The target was a SnoaL-like domain-containing protein from Alphaproteobacteria.

Target sequence: MSIRDDLQGLWNIYVAAYRTGDAAGCAALFAEDAELHSPYAPPARGRAAIEALHRVWTQDGGGADKQLTIVKASGSGDLAWSLAVYSEGEAAGEGTSLTVFERQAGGNWLIRMCSLNSSDPHTGG

Starting nanobody (VHH) sequence: DVQLVESGGGLVQPGGSLRLSCAASGFTFSIATMSWFRQAPGKEREFIGAIRAFDGRTYYAVSEKGRFTISRDNSKNTLYLQMNSLRPEDTAVYYCAARSSGFLSGSEERYPYWGQGTLVTVSS

Co-folded model of the target and the binder:
């Protein structure tokens, strides 16, 4: 399998957890010292903060239509990255994620750094 | 428990201005998406616009044509709607709505929390 297919497999597990409000399942795909930076909240640093943020994002049925599809991916040695488009099932709430992954001792990938960029339209300013 | 309370509605003449407020409590306002909707008599509820907490990105319905401005003050847990150049067709009950995540949406079914509304009447 290509690195793109492997990383999409990880994102598919993430999306399944996200759609069911499983914040712990989302956070489990991040390394313990991982960070998530986004325009939606202050940076979440460490797995526990990432879980708390996903609890907020998925409460009240949020994220039931989450989608995430890799556009590009590559890797070298124990580092890989993906550029993906994400959505919540409507035009607002779309964006891209640039994510760095780190291969673990057991051979599996975990997210080490994730950065989200919103594609939301704006009409002011 | 979540509470949203709108205020600032009333009677205003055509061409006038009005600022609505929405006081929020019971959730983390600083990372929540807030929005304004309105419902004119006999019509369906209509999206006006939304604002993200963290970076303040705004998203407006095309129909308002730049007359309305959404803003927020996270230190006061308050959302605002500044309405200028008011017209009789702006007569409606105006609603504040919230969702706990910071993702924007123009779809009313995506907002679990609603205020009771404040009436704005634009008439001579």

Every structure and binding outcome described here was predicted by computation, and none was measured.

The first design changed the binder's Asp55 to Met in CDR2, and Ser100 to Gln and Phe103 to Tyr in CDR3. Computed binding went down sharply. In the starting design, Asp55 had rested on target Pro39, Ser100 had hydrogen-bonded to target Gln59 and the Val56 backbone, and Phe103 had packed against target Tyr40, Trp57 and Glu88. The variant could not be placed reliably on the target, so no new contacts could explain the loss. The start remained the running best.

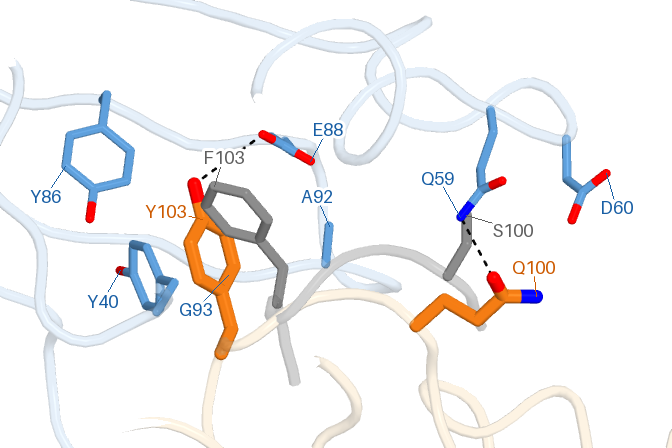
Binder edits Phe103 to Tyr and Ser100 to Gln, with old side chains in gray, new ones in orange, and target residues including Tyr40, Gln59 and Glu88 in blue. Each close-up shows one of several predicted models, with close polar atoms joined by dashes; the discussion ignores those that don't recur across predictions.

Changing Phe54 to Gly in CDR2, with Ser100 to Ala and Leu104 to Val in CDR3, gave a poorer predicted binder than the start. The Phe54 ring had covered the target stretch from Pro39 to Pro42, which glycine only grazed. Ala100 touched target Val56 without serine's hydrogen bonds, and Val104 lay against target Ala92 where leucine had met Asp120. Lost packing and lost hydrogen bonds were both plausible causes, and the edits were dropped.

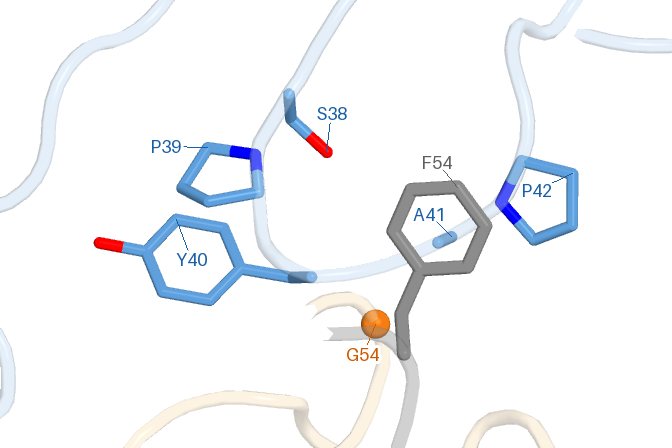
Binder Phe54 to Gly beside target residues Ser38 through Pro42.

The next design combined Ala53 to Pro and Phe54 to Tyr in CDR2 with Gly102 to Pro in CDR3. Predicted affinity was much higher, and it became the running best. Pro102 packed against target Tyr40 and Trp57, which glycine had hardly reached. Tyr54 kept the contacts of phenylalanine, while Pro53 brushed target Pro39 and Tyr40 where alanine had made no lasting contact. Proline rings sit well against aromatic faces and restrict loop motion, and either property may have helped, though this design alone could not divide the credit.

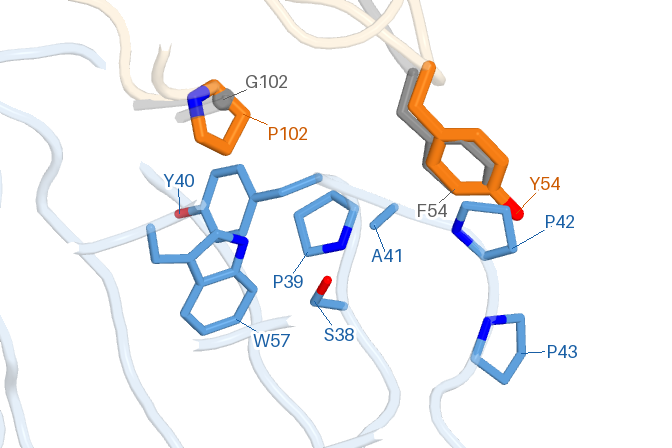
Binder Phe54 to Tyr and Gly102 to Pro, with target Ser38 through Pro43 and Trp57.

On that new background, Tyr54 to Arg was predicted to weaken binding greatly. Arginine still lay along target Tyr40, Ala41 and Pro42 but lost Pro39, as did the binder's Arg52 and Asp55. A flexible, charged side chain was probably a poor substitute for a flat ring on this largely nonpolar patch. Tyr54 was kept.

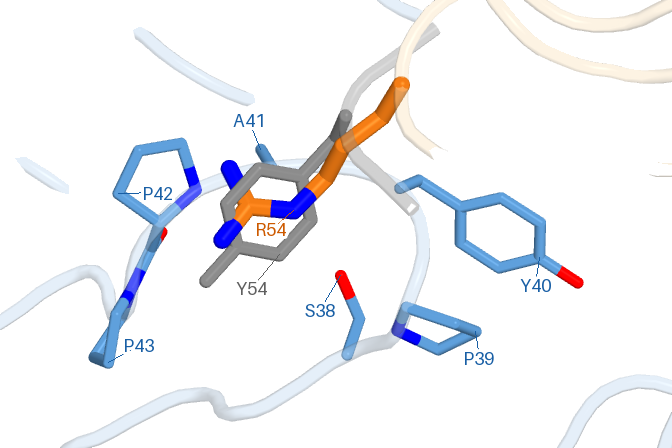
Binder Tyr54 to Arg alongside target Ser38 through Pro43.

With Ile31 to Leu in CDR1, computed binding went up. Isoleucine had touched target Val56, whereas leucine reached both Val56 and Ala41. Moving the branch point farther from the backbone apparently fitted this hydrophobic spot better. In CDR2, Arg52 replaced Arg57 as the salt-bridge partner of target Asp120, Arg57 bonded to that residue's backbone, and Asp55 gained a backbone hydrogen bond with target Pro39. Although Phe103 lost its packing against target Trp57, this design became the running best.

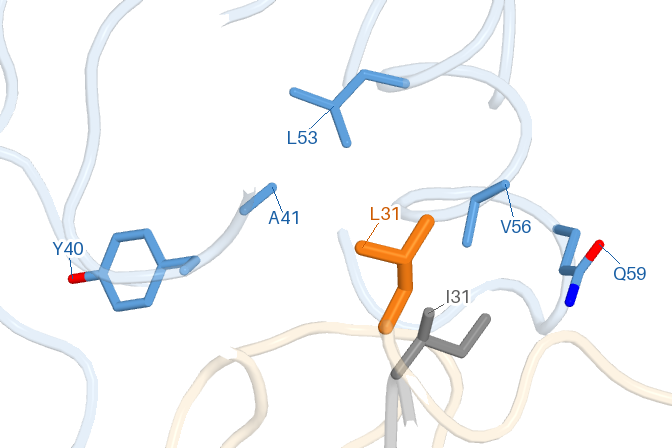
Binder Ile31 to Leu among target Tyr40, Ala41, Leu53, Val56 and Gln59.

Pro102 to Tyr lowered predicted affinity relative to the Leu31 design. Tyrosine retained target Tyr40 and Trp57, reached Tyr86 and hydrogen-bonded to Lys66. Elsewhere, however, Arg52 lost its packing with target Pro39, and both Arg52 and Arg57 lost their bonds to target Asp120. The larger ring may have gained local contacts at the cost of loop shape and the seating of CDR2. Proline stayed.

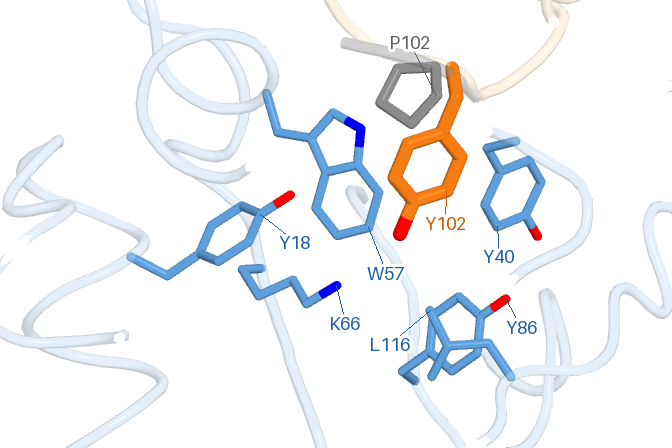
Binder Pro102 to Tyr, with target residues including Tyr40, Trp57, Lys66 and Tyr86.

A design carrying Arg52 to His, Asp55 to Met and Phe103 to Lys was a far poorer predicted binder and was set aside. In the running best, Arg52 had linked target Pro39, Tyr40, Ser118 and Asp120, Asp55 had held target Pro39, and Phe103 had nestled among target Tyr40, Tyr86, Glu88 and Gly93. No trustworthy arrangement of the new complex emerged. Removing a salt bridge or putting a charge among aromatic rings could each have been costly, but the effects were not separable.

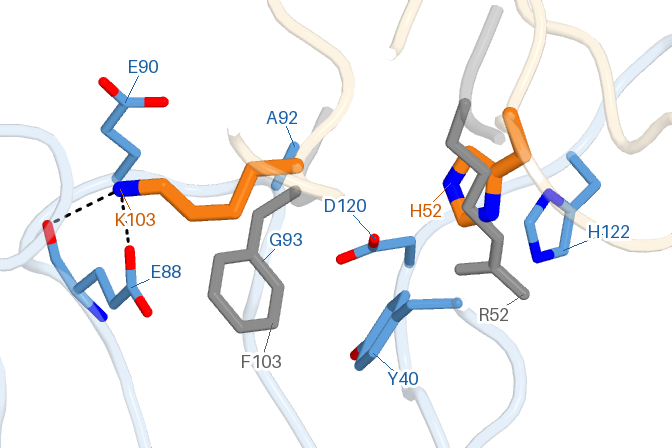
Binder Phe103 to Lys and Arg52 to His, with target residues including Tyr40, Glu88, Gly93 and Asp120.

Phe27 to Asn in CDR1 was tried with Arg52 to Phe and Pro53 to Tyr in CDR2, and computed binding fell steeply. Phe27 had only skimmed target Gln59, and Pro53 had lightly met target Pro39 and Tyr40. Phenylalanine at 52 could not supply arginine's bonds to target Ser118 and Asp120, which offered one possible reason. The binder's placement was too uncertain to check this, and the running best stood.

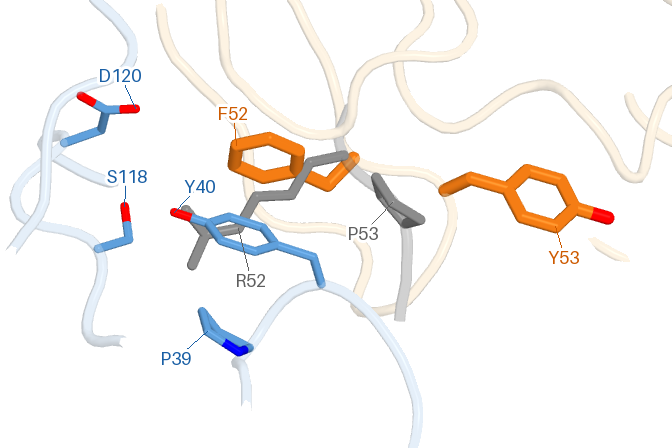
Binder Arg52 to Phe and Pro53 to Tyr near target Pro39, Tyr40, Ser118 and Asp120.

Phe27 to Glu, made alone, was predicted to weaken binding and was not kept. The faint contact with target Gln59 disappeared, as did a hydrogen bond from Ser100 to the backbone of target Asp60. These small changes did not clearly explain the result. Phe27 may have mattered more for supporting the shape of CDR1 than for touching the target.

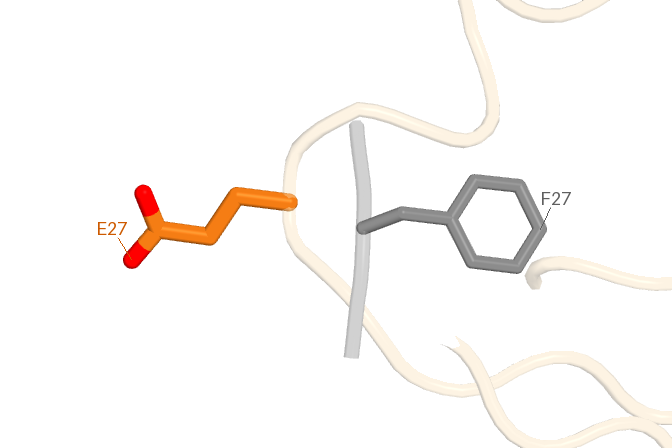
Binder Phe27 to Glu, with the old binder overlaid on the new pose and no target residue near enough to draw.

After Arg57 to Tyr in CDR2, predicted affinity was lower. Tyrosine stayed against target His122 and added a hydrogen bond to it, but gave up arginine's bond to the target Asp120 backbone. Arg52 also slipped off target Pro39. A long, positive side chain seemed better suited to the neighbourhood of that aspartate, and Arg57 was retained.

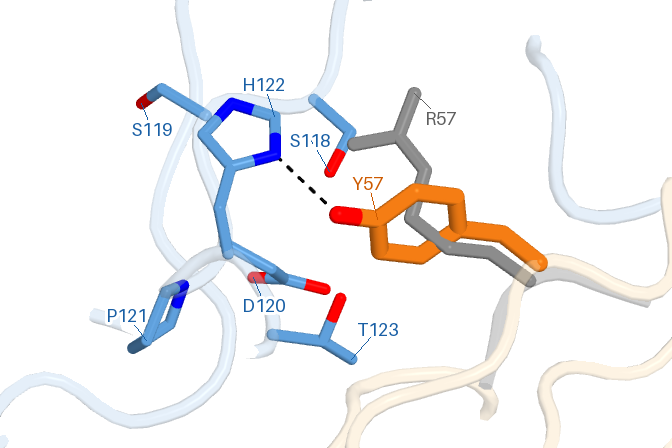
Binder Arg57 to Tyr beside target Ser118 through Thr123.

Within CDR3, Arg99 to Gln, Ser107 to Lys and Arg110 to Ala together made a poorer predicted binder. Arg99 had formed a salt bridge with target Glu88, and Arg110 had paired with target Asp65 and Glu90 while bonding to the Glu88 backbone. Gln99 found no stable partner, and Ala110 scarcely reached target Ala91. Lys107 did form a salt bridge with target Glu90, which serine had only brushed, but this apparently could not replace the arginines on so acidic a surface. None of the edits was carried forward.

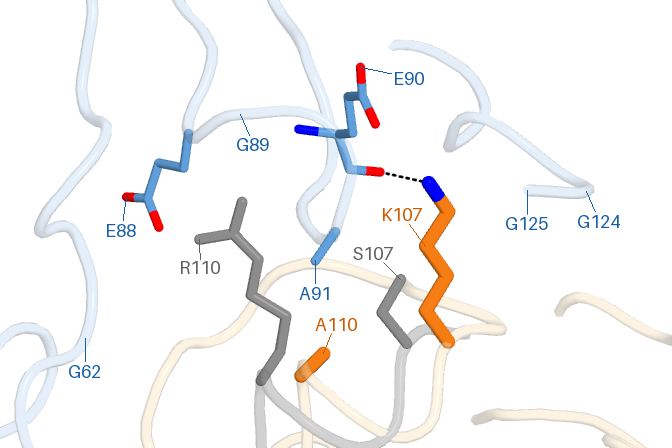
Binder Arg110 to Ala and Ser107 to Lys, with target residues including Glu88, Glu90 and Ala91.

Pro53 to Ile, Arg57 to Phe and Arg110 to Tyr sent computed binding far below that of the running best. Ile53 had no consistent contact, Phe57 only grazed target Asp120, and Tyr110 rested on target Ala92 with none of arginine's salt bridges. Asp55 also let go of target Pro39. The result fitted a need for positive charge opposite the target's acidic residues, although no edit was isolated. All were discarded.

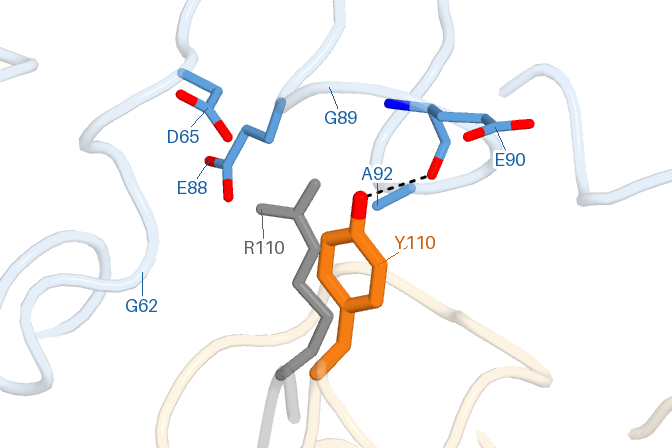
Binder Arg110 to Tyr, with target residues including Asp65, Glu88, Glu90 and Ala92.

Another design changed Leu31 to Arg in CDR1, and Ser105 to Tyr and Pro112 to Asn in CDR3. Its predicted affinity was much lower, leaving the running best unchanged. Arg31 kept none of leucine's packing against target Ala41 and Val56. Tyr105 traded a hydrogen bond with target Glu90 for contact with Ala92, and Asn112 hardly met target Asp60, where proline had packed. A charge facing a hydrophobic spot was a likely liability, but every edited position had lost something.

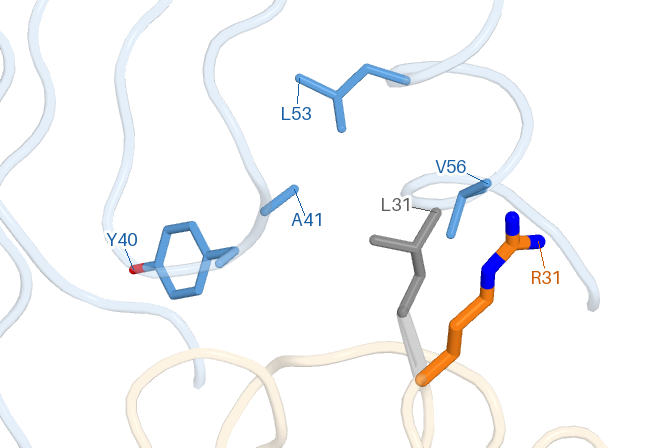
Binder Leu31 to Arg near target Tyr40, Ala41, Leu53 and Val56.

Pro102 to Trp was predicted to weaken binding. The indole kept target Tyr40 and Trp57 and spread onto Tyr86, Glu88 and Gly93. Meanwhile Arg99 lost its salt bridge with target Glu88, and Arg52 lost its packing with target Pro39. As with tyrosine here, broader local contact came with losses elsewhere, suggesting that a bulky residue disturbed the surrounding fit. Pro102 remained.

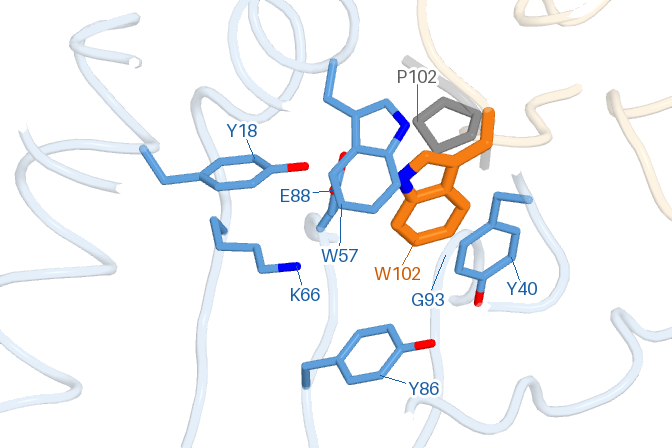
Binder Pro102 to Trp, with target residues including Tyr40, Trp57, Tyr86 and Glu88.

When Asp55 to Leu was combined with Leu104 to Thr and Ser105 to Met, computed binding went down. Leu55 still leaned on target Pro39 but lacked the backbone hydrogen bond. Thr104 left target Asp120, while Met105 settled against target Ala92 and Asp120 in place of serine's hydrogen bond to Glu90. The new packing seemingly did not repay the lost polar bonds, though the blame could not be assigned to one edit. The design was dropped.

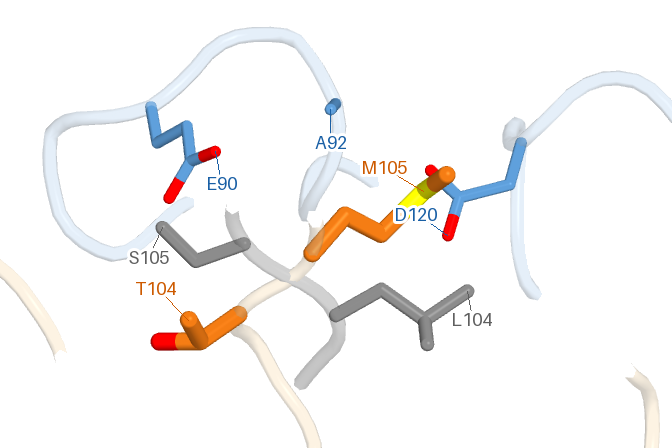
Binder Ser105 to Met and Leu104 to Thr beside target Glu90, Ala92 and Asp120.

Pro102 to Gly, which restored the starting residue, gave a poorer predicted binder and was not adopted. Packing against target Tyr40 and Trp57 dwindled to a light touch, and Arg57 and Ser100 lost hydrogen bonds to the target backbone. This reversal isolated one of the edits that had entered together and showed that Pro102 contributed in its own right. Taken with the tyrosine and tryptophan variants, it suggested that the site preferred a compact, rigid ring.

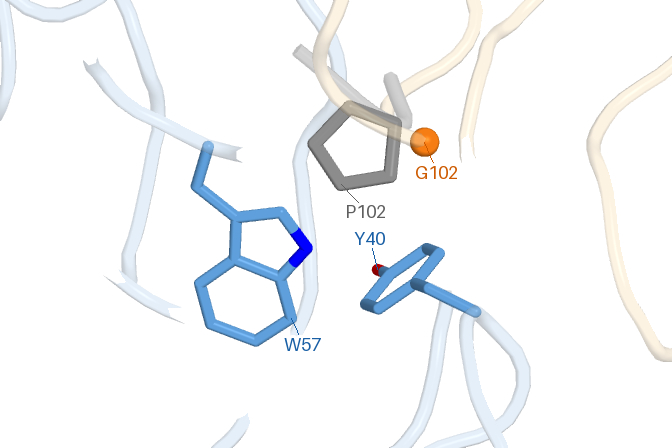
Binder Pro102 to Gly next to target Tyr40 and Trp57.

Asp55 to Ser lowered predicted affinity. Serine preserved both the packing and the backbone hydrogen bond with target Pro39, and even added a side-chain bond to that residue's backbone, so the local contacts did not explain the decline. Arg57 and Ser100 again lost hydrogen bonds to the target backbone, but such losses had accompanied several unrelated edits and were weak evidence of a cause. Asp55 was kept.

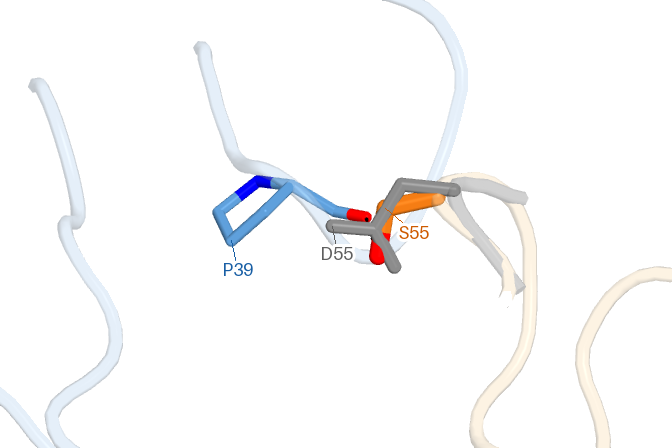
Binder Asp55 to Ser beside target Pro39.

The best design overall carried Ile31 to Leu, Ala53 to Pro, Phe54 to Tyr and Gly102 to Pro. It was a far better predicted binder than the start, and its interface was modelled with confidence.

Best design sequence: DVQLVESGGGLVQPGGSLRLSCAASGFTFSLATMSWFRQAPGKEREFIGAIRPYDGRTYYAVSEKGRFTISRDNSKNTLYLQMNSLRPEDTAVYYCAARSSPFLSGSEERYPYWGQGTLVTVSS

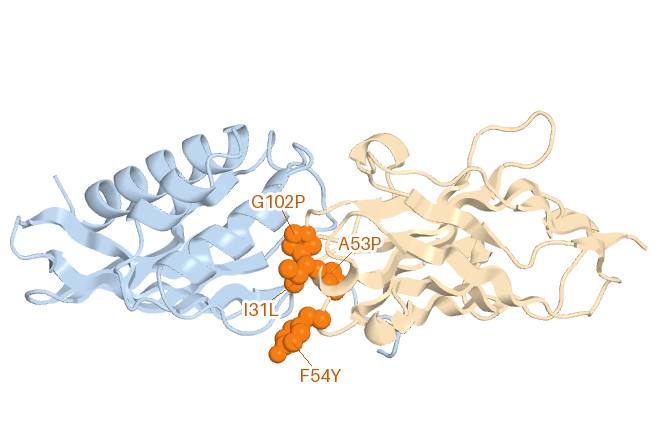
The whole final complex, with the target in pale blue, the binder in pale orange and side chains that differ from the start as orange spheres.

The predictions favored a binder that fitted the target's nonpolar surface closely. Leucine at binder position 31 spanned target Ala41 and Val56, an aromatic ring at 54 covered target Pro39 through Pro42, and proline at 102 sat against target Tyr40 and Trp57, with Phe103 packed beside it. Single edits supported the choices at 31, 54 and 102, although the advantage of tyrosine over phenylalanine at 54 was never isolated, nor was the value of Pro53.

Around that core, the predictions favored arginines facing the target's acidic residues: Arg52 and Arg57 toward target Asp120, and Arg99 and Arg110 toward target Asp65, Glu88 and Glu90. Small hydrogen-bonding serines at binder positions 100 and 105 completed the rim. Of these residues, only Arg57 was tested alone. The binder's Asp55 and Phe27 were also preferred to their replacements, for less evident reasons. The changes to avoid, by these predictions, were charge on the nonpolar patches, removal of the arginines, and either glycine or a large aromatic residue at 102, even when the larger side chain touched more of the target.